# Substitutions in a minibinder against GTP pyrophosphokinase

This site on a gammaproteobacterial GTP pyrophosphokinase posed a problem of mixed chemistry. Its helices presented leucine, isoleucine and methionine side chains next to charged residues and a loop, so a binder had to cover a greasy surface while accommodating its polar neighbours.

Target sequence: MSQIETALAIALKAHKGQLDKAGVTYILHPLRIMGKMLNDRERVVAILHDVLEDSAYTAKNLLDEGISSEVVDAVQALTKEADAKGNTMSYQDYLIKVKANSLARKVKLADLEDNMDLSRLDTVTEKDLKRCEKYQKAKAFLLS

Starting design, a 64-residue minibinder: MNPMQKIRKMLEDAYNDGVPPDTDKYVELAEELVEYLKKQGGEEKERMIKEFAESMQRYFVHRK

All structures were predicted, and the binding verdicts were computed from them rather than measured. Each variant was made from, and compared with, the best design up to that point, called the baseline.

## V27→I and M56→E

Binder V27, in helix 2, grazed target L12, T25 and I27, while M56, in helix 3, lay against target L31 and R32. The variant complex was predicted to bind far less tightly than the baseline. No reliable pose emerged. Placing a carboxylate beside target L31 may have been costly, but the two substitutions were not separated.

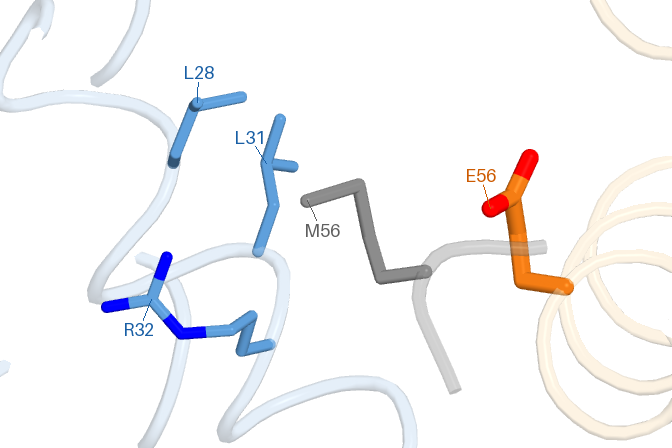
M56→E overlaid on the earlier pose near target L28, L31 and R32, with the old side chain gray, the new one orange and target residues blue. These views use one predicted model apiece and draw its polar contacts as dashes; the text goes by what most predictions agree on, which may be fewer bonds.

## L37→H

Binder L37, in helix 2, rested on target E5. The computed verdict on histidine was strongly detrimental. The variant could not be placed with confidence; a polar ring may have fitted poorly where leucine had packed.

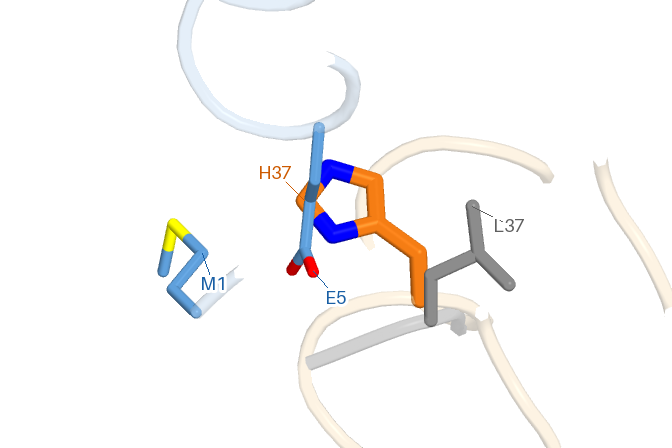
L37→H overlaid on the earlier pose, with target M1 and E5.

## A53→V

Binder A53, in helix 3, touched target M34 and shared a backbone hydrogen bond with target G35. The variant was expected to bind far more avidly and became the baseline. Valine reached target M34 and R43. Further along, binder Q57 gained a hydrogen bond to the target G35 backbone, and binder V61 met target G35 and K36. The added methyl groups probably filled spare room and seated the helix better.

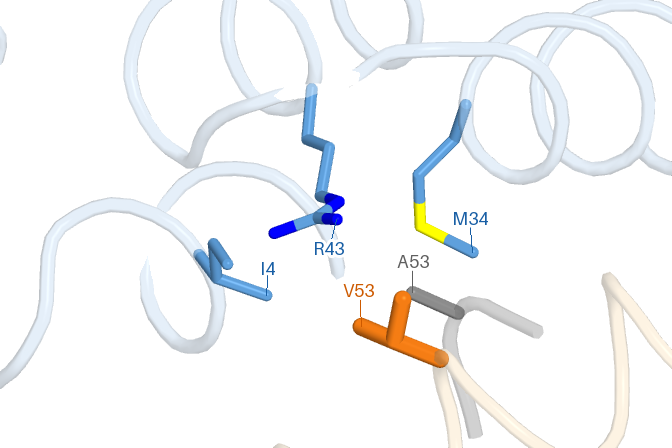
A53→V with target I4, M34 and R43.

## L37→A and V53→M

Binder L37 contacted target E5, and V53 contacted target M34 and R43. The modelled complex bound far less tightly. Alanine only brushed E5. Methionine kept valine's partners, but binder F52 lost target M34 and binder V61 lost target G35. A gap at 37, crowding at 53, or both could account for this.

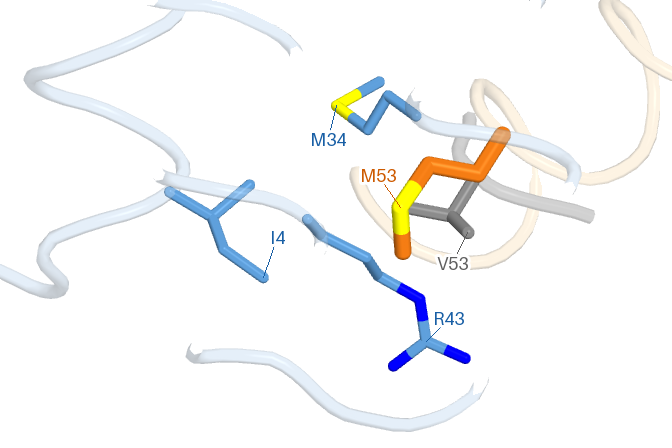
V53→M with target I4, M34 and R43.

## D24→T

Binder D24, in helix 2, made marginal contact with target T25. The substitution was predicted to be inconsequential and was not kept. Threonine found no lasting partner, consistent with a peripheral position.

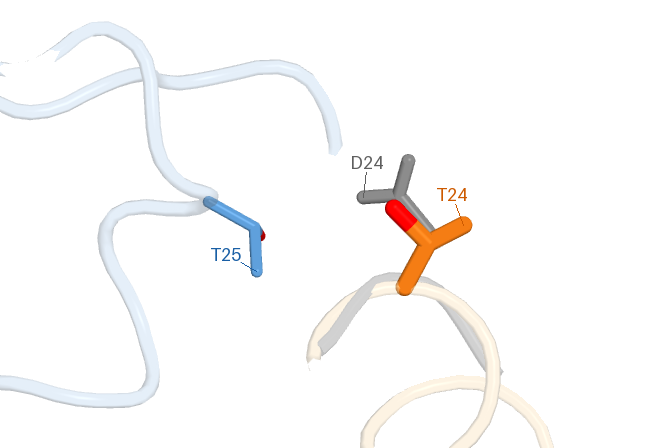
D24→T beside target T25.

## E31→D

Binder E31, in helix 2, lay on target L12 and formed a salt bridge with target K16. The variant was expected to bind far less avidly. Its pose was uncertain. Aspartate retained the charge but was one methylene shorter, suggesting that reach mattered.

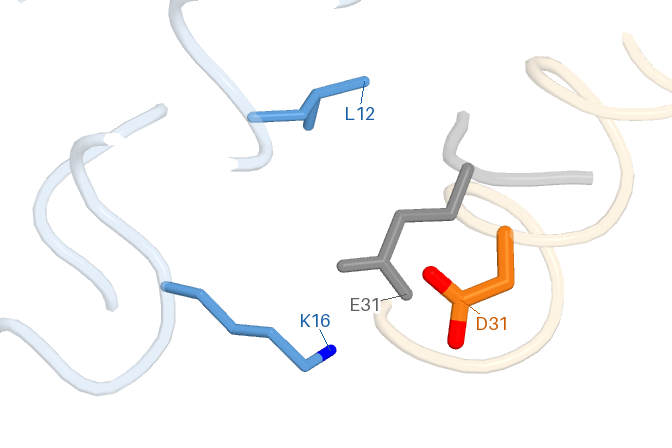
E31→D overlaid on the earlier pose, with target L12 and K16.

## M56→I

Binder M56 now touched target L31, R32 and M34. The isoleucine complex was predicted to bind more tightly, and the substitution was carried forward. I56 kept target L31 and M34, and binder F60 gained target L28, although binder V27 and F52 lost target I27 and M34, respectively. A compact, less flexible side chain may have suited this nonpolar patch.

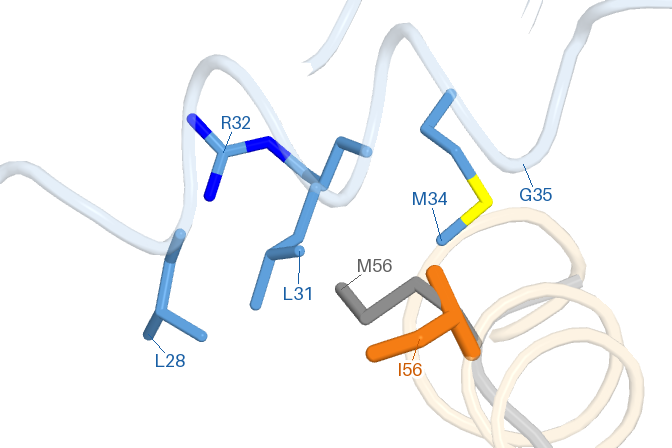
M56→I with target L28, L31, R32, M34 and G35.

## V53→I and F60→L

In binder helix 3, V53 met target M34 and R43, and F60 met target L28. The computed verdict was detrimental. Isoleucine kept both partners and binder F52 regained target M34, but leucine merely skimmed target L28 and R32. Either extra bulk at 53 or looser packing at 60 could have been responsible.

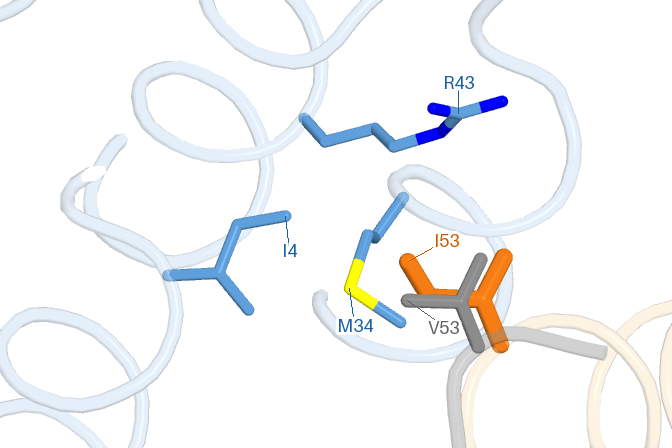
V53→I with target I4, M34 and R43.

## F52→Y

Binder F52, in helix 3, sat against target L8 and L31. The tyrosine variant was expected to bind far less avidly. Y52 retained only L8. Binder I56 also lost target L31, which binder Y26 and F60 now contacted. The hydroxyl was probably hard to bury among leucines and disturbed the surrounding packing.

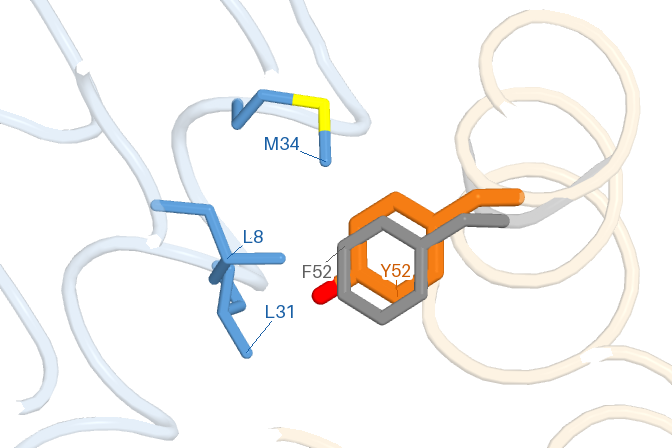
F52→Y with target L8, L31 and M34.

## L37→E and I49→F

Binder L37 touched target E5, and I49, in helix 3, touched target I4. The complex was predicted to bind far less tightly, and no dependable pose was found. Repulsion between the new glutamate and target E5 was plausible, as was crowding by the ring.

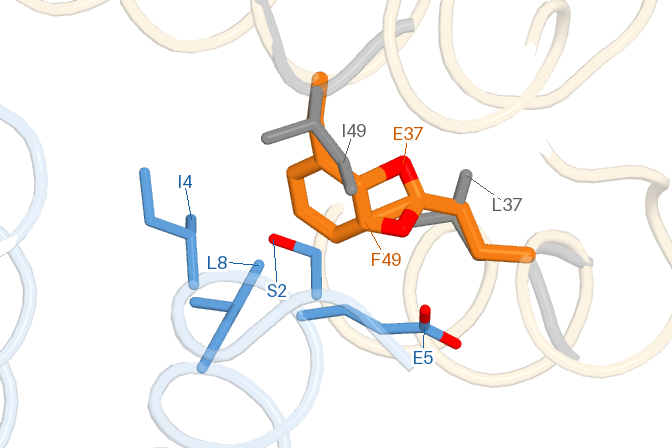
L37→E and I49→F overlaid on the earlier pose, with target S2, I4, E5 and L8.

## A30→L and I56→M

Binder A30, in helix 2, contacted target L12, while I56 contacted target L31 and M34. The pair was computed to be inconsequential, leaving the baseline unchanged. Both positions kept their partners, and binder F52 regained target M34. Since methionine had earlier ranked below isoleucine, L30 may have offset a loss, but it was never tried alone.

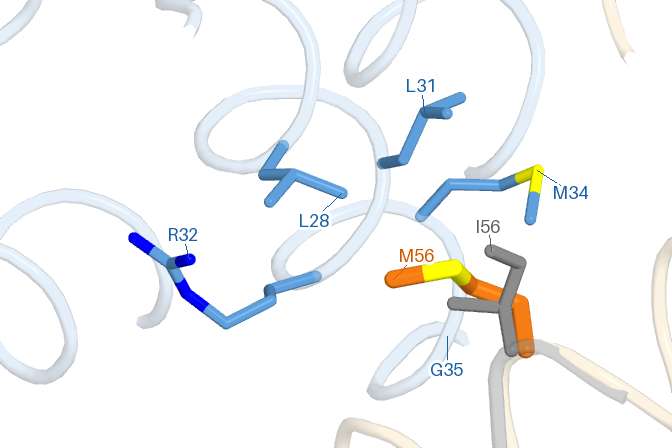
I56→M with target L28, L31, R32, M34 and G35.

## I56→M and F60→L

Binder I56 lay on target L31 and M34, and F60 on target L28. The modelled complex bound far less tightly. Methionine kept the same partners, while leucine moved to target R32, which binder V61 lost. Changing residues one helical turn apart may have unsettled their shared packing, though the contacts did not explain so large a drop.

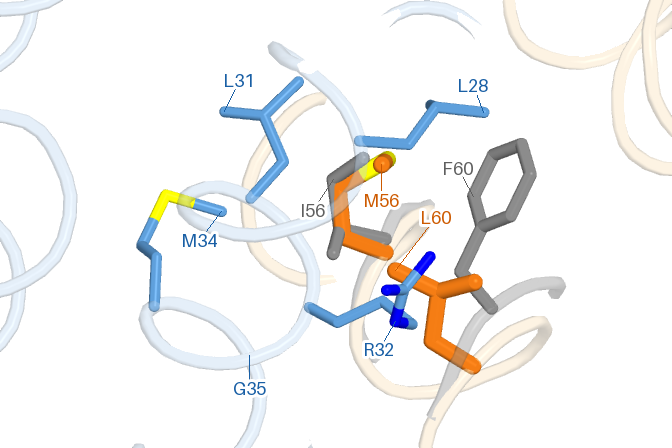
I56→M and F60→L with target L28, L31, R32, M34 and G35.

## K45→S

Binder K45, in helix 3, lay against target E5 and formed a salt bridge with it. The predicted verdict was detrimental. Serine hydrogen-bonded to E5 instead, and among other shifts binder I56 lost target M34 and binder F60 lost target L28. A short, neutral donor apparently could not replace the charge pair.

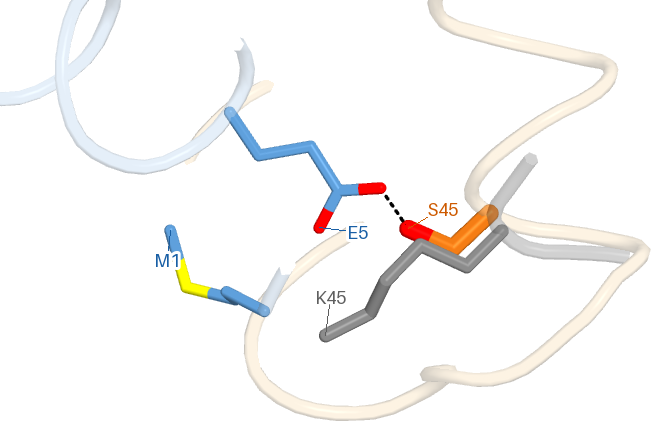
K45→S with target M1 and E5.

## Y26→F and F60→L

Binder Y26, in helix 2, and F60 both contacted target L28. The variant was expected to bind more avidly, and both substitutions entered the baseline. F26 spanned target I27, L28 and L31, while L60 met target R32. Removing the hydroxyl may have let the ring settle among nonpolar residues. F60→L had appeared in two losing pairs, which fitted that reading, but neither substitution was isolated.

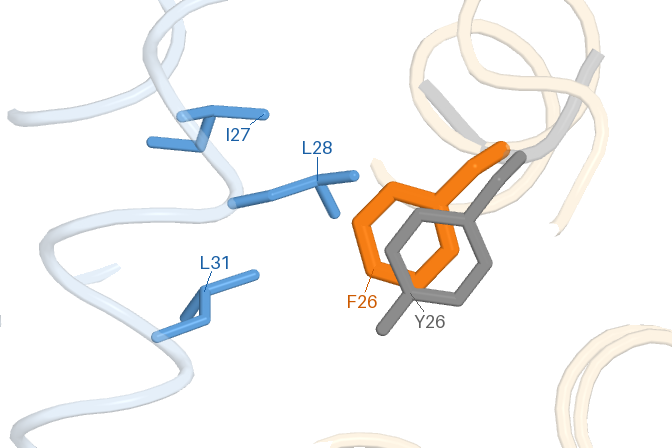
Y26→F with target I27, L28 and L31.

## V34→F

Binder V34, in helix 2, nestled against target L8 and A9. The complex was predicted to bind far less tightly. The model gave no trustworthy placement, perhaps because the ring was too large for the space between the helices.

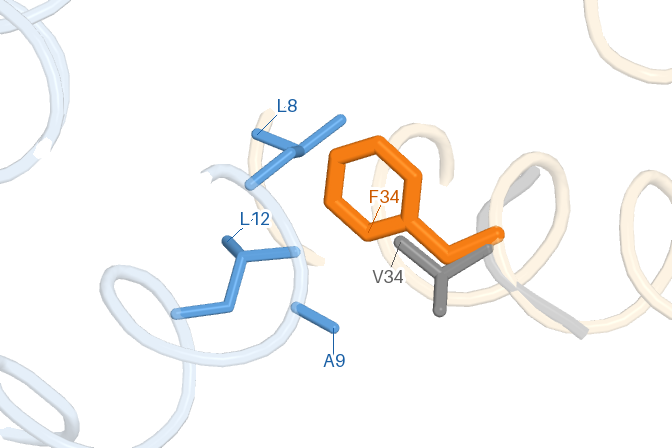
V34→F overlaid on the earlier pose, with target L8, A9 and L12.

## E31→Q and K38→Y

In binder helix 2, E31 paired with target K16, and K38 grazed target E5. The computed verdict was detrimental. Glutamine lost the salt bridge and only brushed target L12, while tyrosine lay against target E5. The new packing possibly failed to repay the lost charge pair.

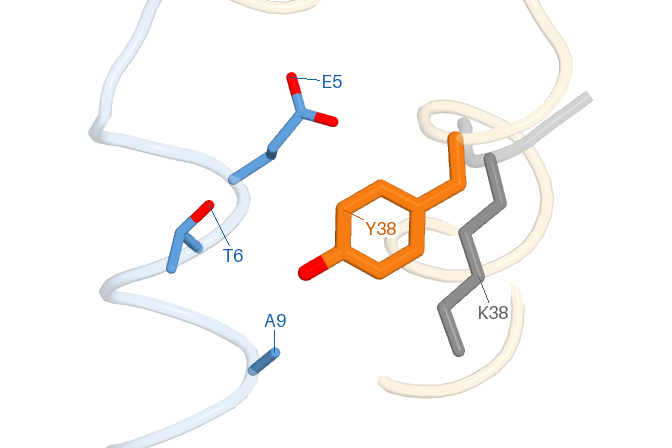
K38→Y with target E5, T6 and A9.

## I56→Y and Q57→Y

Binder I56 contacted target L31 and M34, while Q57 touched target G35 and hydrogen-bonded to its backbone. The variant was expected to bind far less avidly. Y56 exchanged target M34 for R32, and Y57 stayed on G35 without the hydrogen bond. Two adjacent rings may have been too bulky for this face.

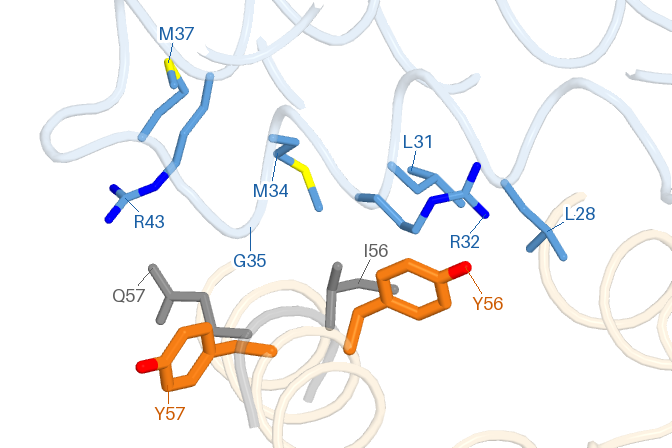
I56→Y and Q57→Y with target L28, L31, R32, M34, G35, M37 and R43.

## T23→N and R63→L

Binder T23, in helix 2, rested on target T25 and L28, whereas R63, in the binder's tail, had no stable target contact. The complex was predicted to bind more tightly, and both substitutions were kept. Asparagine hydrogen-bonded to the backbone of target G23 and T25 and lay against target V24 and T25; L63 remained unengaged. The amide's fit to the loop was the likelier explanation, although an indirect effect of L63 was not excluded.

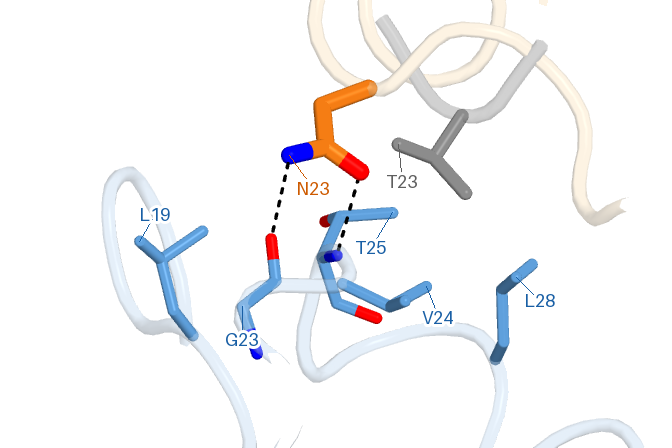
T23→N with target L19, G23, V24, T25 and L28.

## The design carrying T23→N, Y26→F, A53→V, M56→I, F60→L and R63→L

This was the best design overall. Its predicted binding ranked far above that of the start, and its interface was modelled with confidence.

Final sequence: MNPMQKIRKMLEDAYNDGVPPDNDKFVELAEELVEYLKKQGGEEKERMIKEFVESIQRYLVHLK

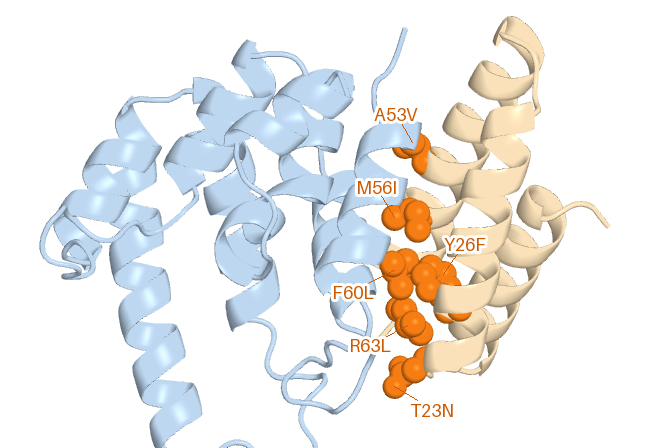
The final complex, with the target pale blue, the binder pale orange and side chains that differ from the start as orange spheres.

## What the target wanted from a binder

The predictions favored a closely fitted nonpolar centre. Binder F26 covered target I27, L28 and L31, and binder F52 covered target L8, L31 and M34. Phenylalanine was preferred to tyrosine at 52, and possibly at 26. Compact, branched V53 and I56 suited the surface around target M34, while binder V34 fitted target L8 and A9 and binder L37 lay on target E5.

At the rim, the predictions favored long, complementary charges, with binder E31 opposite target K16 and binder K45 opposite target E5. An amide at binder position 23 appeared to suit the target's loop backbone, though that evidence came from a paired substitution.

The changes to avoid in the binder, on these predictions, were a hydroxyl on the ring at 52, a bulky ring at 34, histidine at 37, and shortened or neutral salt-bridge partners. Designs with glutamate or tyrosine at 56, or a residue larger than valine at 53, also ranked lower, though each carried a second substitution.